# Side-chain edits in a minibinder against signal peptidase I

How does a small protein grip a surface that mixes greasy side chains with backbone groups needing hydrogen-bond partners? This site on signal peptidase I poses that problem, with a strand edge set among tryptophans, leucines and proline-bearing loops. All structures and binding effects here come from computation, not experiment.

Target sequence: MSRRPTIRLIGSHLRRIRARKTIVVATIGLGLIGFAAFGKPSPWLVWNASASAPVGLYRVASRSPARGDLVLVRPPRPVADLAAERFYLPSNVPLVKRLAALPGEHVCTFGDAIIIGGEIAARRLATDTQHRPLPWWNACRKLAADEVFLLGSDKDRSFDSRYFGPVPTENIIGRLVPLWTE

Starting binder: SEEMKEMIKLFRKIDAHPKFYGNAIIYTPGDGFNVALQSKETFLVVEVWESTDNDDLIKVLKEILKLVRAH

A model of the two together, with the target as the first chain:
Amino acid sequence: MSRRPTIRLIGSHLRRIRARKTIVVATIGLGLIGFAAFGKPSPWLVWNASASAPVGLYRVASRSPARGDLVLVRPPRPVADLAAERFYLPSNVPLVKRLAALPGEHVCTFGDAIIIGGEIAARRLATDTQHRPLPWWNACRKLAADEVFLLGSDKDRSFDSRYFGPVPTENIIGRLVPLWTE
Amino acid sequence: SEEMKEMIKLFRKIDAHPKFYGNAIIYTPGDGFNVALQSKETFLVVEVWESTDNDDLIKVLKEILKLVRAH
Repeated sequence: MSRRPTIRLIGSHLRRIRARKTIVVATIGLGLIGFAAFGKPSPWLVWNASASAPVGLYRVASRSPARGDLVLVRPPRPVADLAAERFYLPSNVPLVKRLAALPGEHVCTFGDAIIIGGEIAARRLATDTQHRPLPWWNACRKLAADEVFLLGSDKDRSFDSRYFGPVPTENIIGRLVPLWTE
Repeated sequence: SEEMKEMIKLFRKIDAHPKFYGNAIIYTPGDGFNVALQSKETFLVVEVWESTDNDDLIKVLKEILKLVRAH
């Protein structure tokens, strides 16, 4: 597997110049590191700076997480594409979210609300911080055997299943266990 | 253990800058790592595979910290 630096430019004129300088410096600093790769390496540690969980260092553990566990998740391709286009998340960067519903559990939408276990688990915004429309997943059903529902800890701004719906269980990379957090 | 303490210290310094938030995935030793920086309007992802130097992540984090401090 070869090296793949990923750089995204959003916004106007000035960001292109700043991003280009950032790319050049980072590339020069890493130019001495190996470039050919093979296989699918296993994630071991994760540093989280996102609002979905406490900032800190986590160990990646078993892929059989329980409800409420913090998980590292590979977003489905359409979700990853939208997130990269809108600068929510770079391509090929996994999400850190909590498992809000497991296979076989009911998830319903009612207006802007996501209802799990008879209680409101999250609410949805119509637009993001740049006033672009957010997708709304609308359904009322049991999750399939291969589905989970993901919610971030920050109820108001998390880009998660409230917008893009359930994700396949195979997209869960592993459960996150804190080693050091704020 | 000492490398882990230095790594945490560097991540905390990067995260203290208001325009940048850093996430990283570290693979099993020798396989590589991925460091993603995000600001409101820009992000940089650095992937390193088949790292042979145990200090490679520390070196990358120090270079990222220099970059973040310059902006």

The 71-residue binder pairs its first strand with the target backbone around W44 to W47 and lays its first helix against target W47, L57 and W180. Each round edits the parent, the best design so far. Residues belong to the binder unless marked as the target's.

## Round 1: F43D

Q: What happens when loop residue F43 becomes aspartate?

A: The variant is predicted to bind more weakly. F43 rests against target F87, L89 and P90, a nonpolar patch that probably suits a carboxylate poorly. The variant cannot be placed reliably.

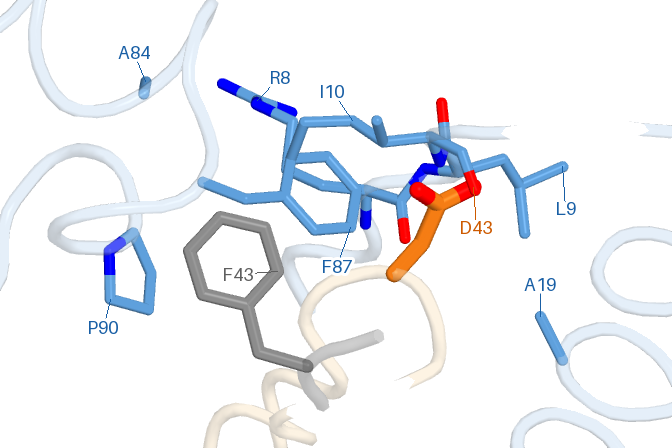
F43D is overlaid on the parent's pose near target F87 and P90, with the old side chain gray, the new orange and target residues blue. Here and below, any dashes link polar atoms that lie close in one sampled model; the text follows the consensus of the predictions, so the two can differ.

## Round 2: Q38Y

Q: How does tyrosine fare in place of Q38, on the second strand?

A: Predicted binding is far weaker. Q38 hydrogen-bonds to the backbone of target F87 and Y88. A hydroxyl-tipped ring may be hard to accommodate here, though no trustworthy pose shows this.

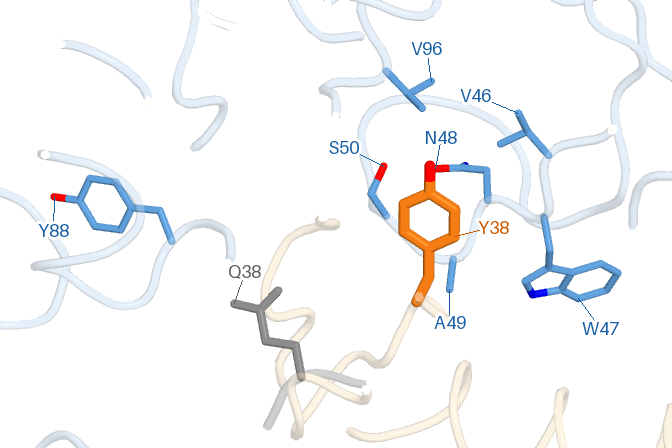
Q38Y is overlaid on the parent's pose near target N48 and Y88.

## Round 3: E41Q+V45N

Q: What follows from putting amides at loop positions 41 and 45?

A: The pair is predicted to bind more weakly. E41 only grazes target F87, while V45 sits against target P90. Asparagine could spoil that nonpolar contact, but the new pose is uncertain and neither edit is tested alone.

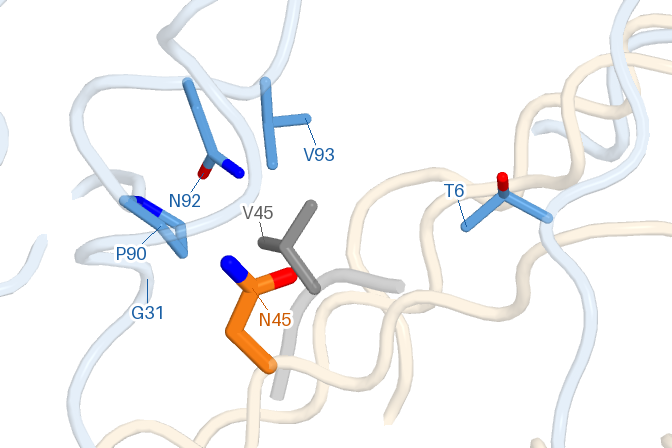
V45N is shown with target P90, N92 and V93.

## Round 4: F43R

Q: What does arginine do in place of F43?

A: It weakens predicted binding, and no dependable pose emerges. Both charges now lose to phenylalanine, suggesting that in this parent target F87, L89 and P90 prefer a nonpolar neighbour.

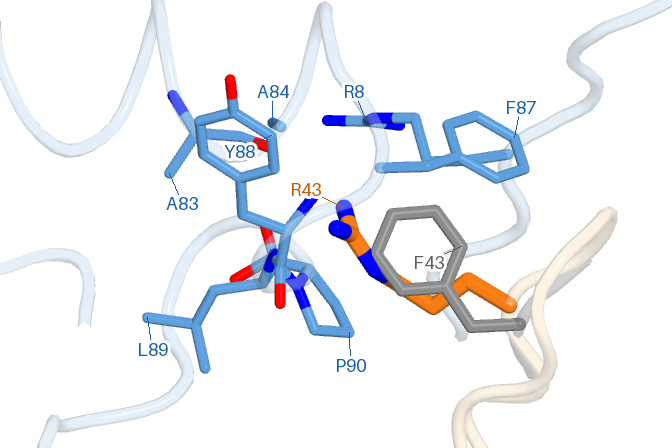
F43R is overlaid on the parent's pose near target F87, L89 and P90.

## Round 5: D15L+I25V

Q: What if helix residue D15 becomes leucine and strand residue I25 becomes valine?

A: This design is expected to bind far more weakly. D15 hydrogen-bonds to target W47, and I25 nestles against target P43 and P94. Leucine removes a polar group and valine shortens a hydrophobic reach. Either might matter, and the new contacts are unresolved.

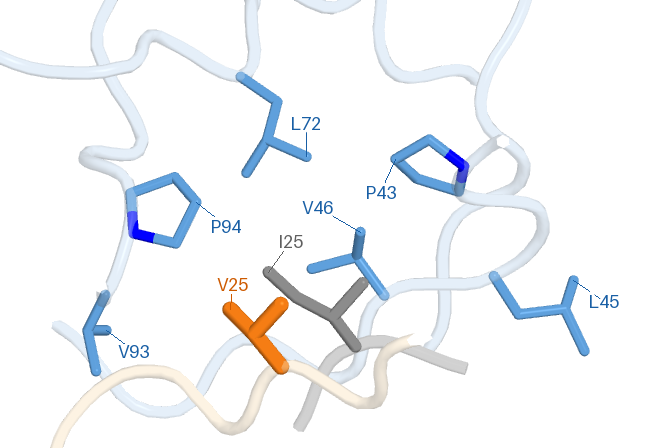
I25V is overlaid on the parent's pose near target P43 and P94.

## Round 6: G22A+D31Y

Q: How do alanine at strand position 22 and tyrosine at loop position 31 affect binding?

A: The variant is predicted to bind far more tightly and becomes the parent. D31 scarcely reaches target P41 and S42, whereas Y31 lies against P41 in a shifted pose. Aromatic rings pair well with proline. A22, like the glycine, only brushes target W47 and A49, but may steady the first strand. The credit cannot be divided.

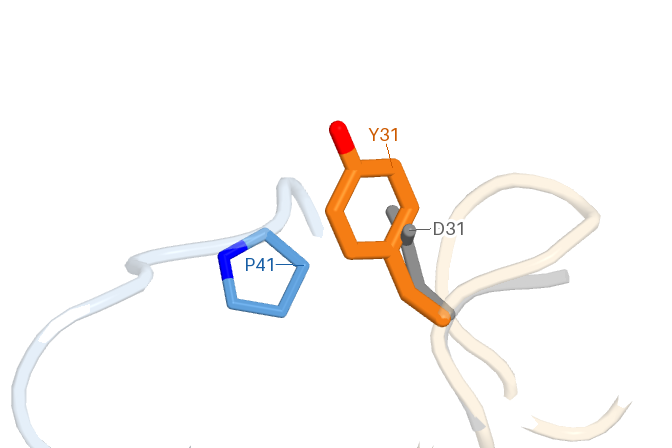
D31Y is shown beside target P41, with the old binder overlaid on the new pose.

## Round 7: Q38F

Q: How does phenylalanine fare in place of Q38?

A: Modelled binding is far tighter, and this edit is carried forward too. The hydrogen bond to the backbone of target Y88 disappears, and F38 only skims target Y88 and P90, so its own contacts explain little. The binder shifts: Y21 meets target S50, A36 meets target P90, and T42 gains a backbone hydrogen bond with target T129, while F43 leaves target F87 and P90.

The gain may come from this resettling. Tyrosine's earlier result could reflect its hydroxyl or the different parent.

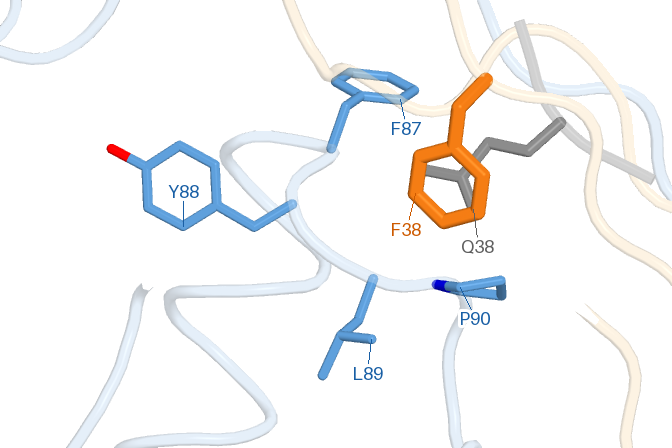
Q38F is shown with target F87, Y88, L89 and P90.

## Round 8: D15N

Q: What comes of swapping D15 for its neutral amide?

A: Predicted binding hardly changes, so the parent stays. The pose shifts, and the hydrogen bond to target W47 gives way to glancing contact with target W47, A49 and V55. That bond appears dispensable here.

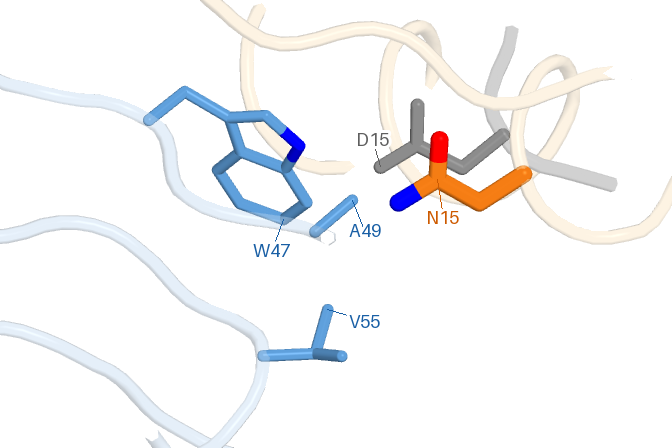
D15N is shown with target W47, A49 and V55.

## Round 9: T42L+E50D

Q: What if loop residue T42 becomes leucine and third-strand E50 becomes aspartate?

A: The variant is predicted to bind far more weakly. Position 42 loses its backbone hydrogen bond with target T129 and merely brushes target H13. Position 50, previously without a steady partner, grazes target R3. As the binder moves, N23 loses its bond to target S50, and F38 gains packing against target L89 and P90. The lost bonds may outweigh the new packing, though either edit could be responsible.

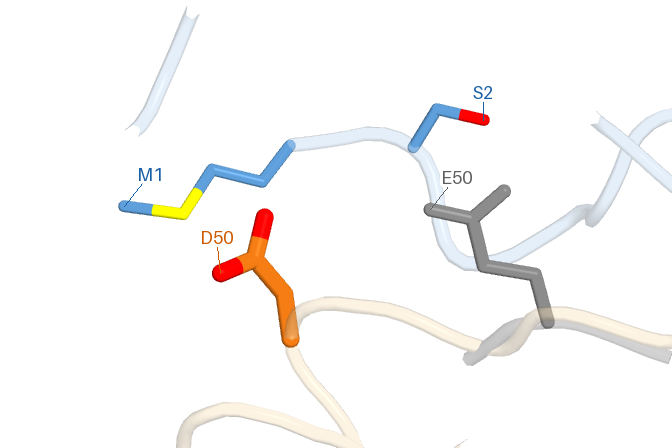
E50D is shown near target M1 and S2, with the old binder overlaid on the new pose.

## Round 10: D53Q

Q: What does glutamine do in place of loop residue D53?

A: Computed binding stays about level, and the edit is not kept. The pose shifts, but neither residue holds a lasting target contact, which probably explains the indifference.

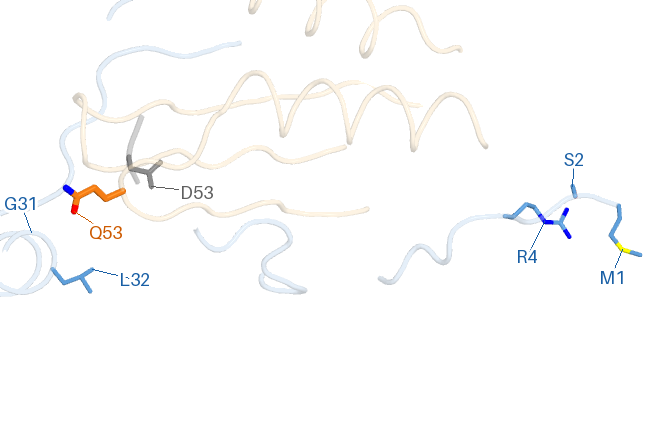
D53Q is shown with target M1, S2 and R4.

## Round 11: N23H+W49P

Q: How do histidine at 23 and proline at 49, both in strands, affect binding?

A: Together they weaken predicted binding greatly, leaving no reliable pose. N23 hydrogen-bonds to the backbone of target A49 and S50, a geometry histidine may not match. W49 has no steady target contact in this parent, but proline lacks a backbone NH and could disrupt the third strand. The two effects cannot be separated.

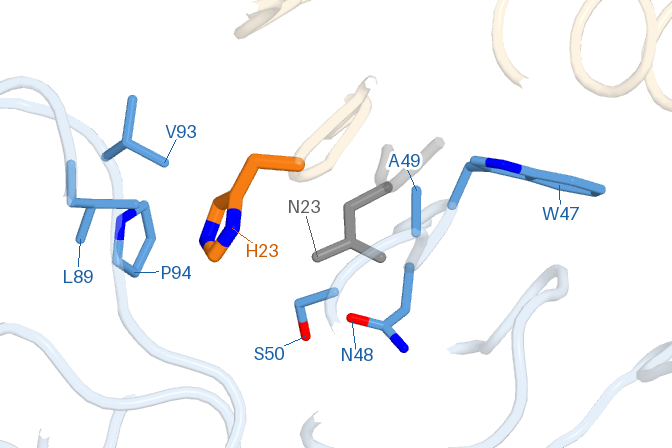
N23H is shown with target N48, A49 and S50.

## Round 12: A24I

Q: What happens when first-strand A24 grows into isoleucine?

A: The design is expected to bind about as tightly as the parent, which stays. The backbone bond to target W47 survives, and I24 adds side-chain packing there. However, I8 loses that tryptophan, and M4 and M7 lose target L57, so gains and losses may cancel.

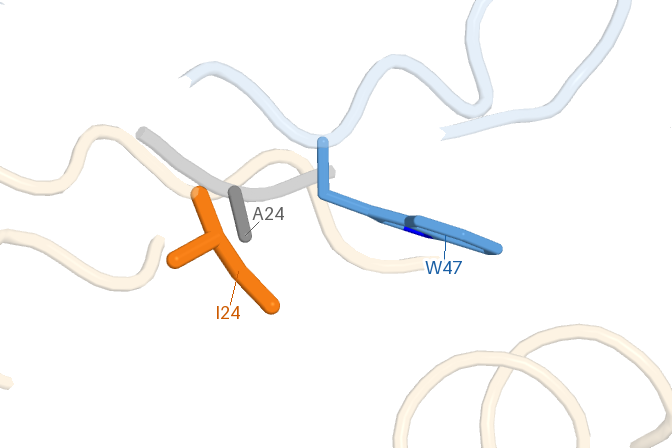
A24I is shown beside target W47.

## Round 13: E47R

Q: What follows from reversing the charge of third-strand E47?

A: Predicted affinity is essentially unchanged, and the parent stays. E47 leans on target R8, while R47 finds no steady partner in the shifted pose. The original contact seems to contribute little.

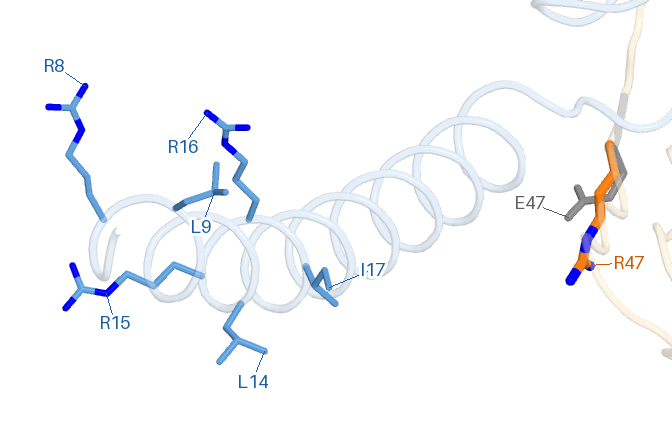
E47R is shown with target R8, L9 and L14.

## Round 14: R12P

Q: How does proline fare in place of R12, in the first helix?

A: The variant is modelled to bind far more weakly. R12 lies against target W47 and W180 and forms a salt bridge with target E182. P12 keeps only the W47 contact. Proline probably also distorts the helix, consistent with a shifted pose in which M7 loses target L57 and I8 loses target W47.

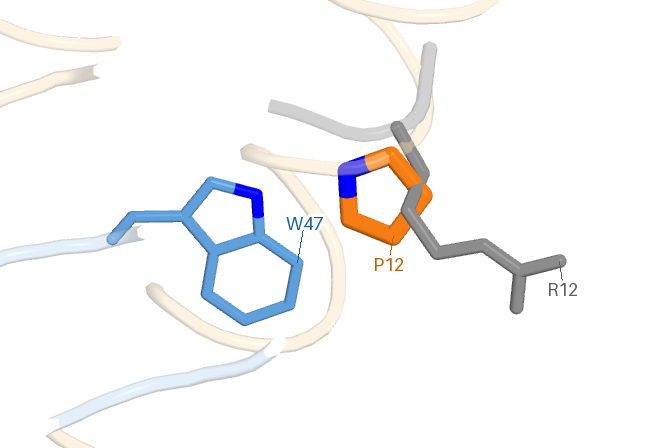
R12P is shown beside target W47, with the old binder overlaid on the new pose.

## Round 15: L44E+H71Q

Q: What if loop residue L44 becomes glutamate and terminal H71 becomes glutamine?

A: Expected binding is about the same, and neither edit is kept. L44 contacts target F87, Y88 and Q130. In a shifted pose, E44 gives up target Y88 but forms a salt bridge with target R132. Q71 trades a faint touch on target H13 for a hydrogen bond to target R8. These polar contacts may only repay the cost of lost packing and displaced water.

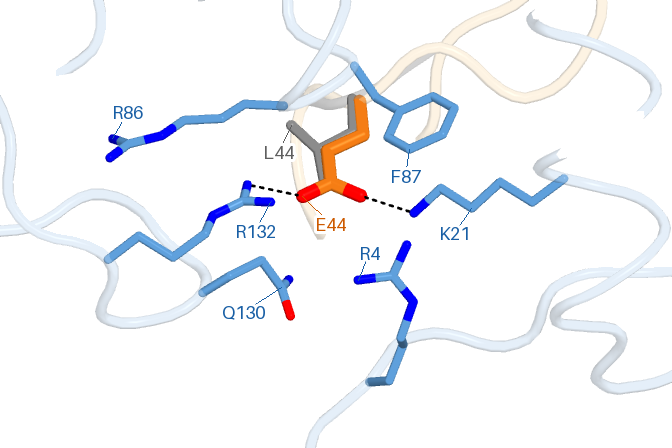
L44E is shown near target F87, Q130 and R132, with the old binder overlaid on the new pose.

## Round 16: F11Y+Y27F

Q: What comes of adding a hydroxyl to helix residue F11 and removing one from strand residue Y27?

A: Predicted binding holds roughly steady, and the parent stays. Ring 11 still meets target W47, and ring 27 still covers target P41, S42 and P43, although the pose shifts and R12 and D15 lose interactions with target W47. The rings seem to matter more than their hydroxyls.

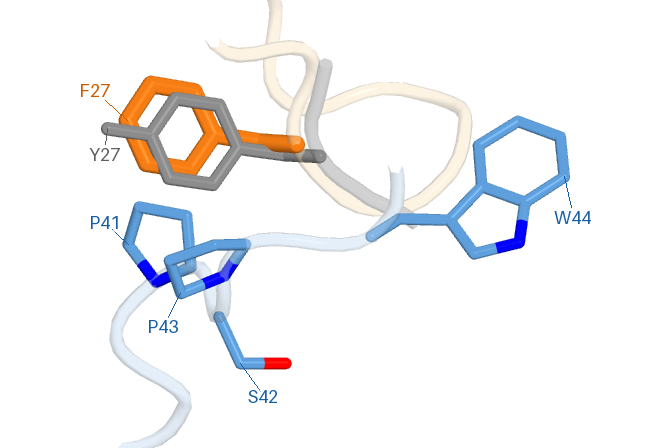
Y27F is shown with target P41, S42, P43 and W44.

## What this target wants

The best design overall is G22A+D31Y+Q38F, predicted to bind far more tightly than the start.

Final binder: SEEMKEMIKLFRKIDAHPKFYANAIIYTPGYGFNVALFSKETFLVVEVWESTDNDDLIKVLKEILKLVRAH

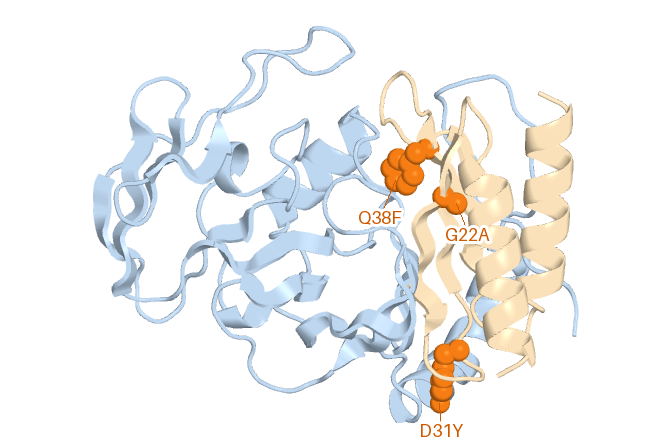
The final complex shows the target in pale blue and the binder in pale orange, with side chains that differ from the start as orange spheres.

The predictions favor a first strand that pairs with the target backbone through A24, I26 and the adjoining T28, with the N23 amide bonding to target A49 and S50. Beside it, an intact helix presents nonpolar M4, M7, I8 and F11 to the patch around target W47, L57 and W180, while R12 reaches target E182.

They also favor aromatic rings at 27 and 31 near target P41, the latter tested only alongside A22, and phenylalanine at 38. The loop from T42 to V45 supplies backbone hydrogen bonds and nonpolar packing around target F87, P90 and T129.

The predictions argue against proline at 12 and, at least in the starting design, charge at 43 or tyrosine at 38. E41Q+V45N, D15L+I25V, T42L+E50D and N23H+W49P are disfavored as pairs. An added contact does not guarantee tighter predicted binding, because the rest of the interface can move in response.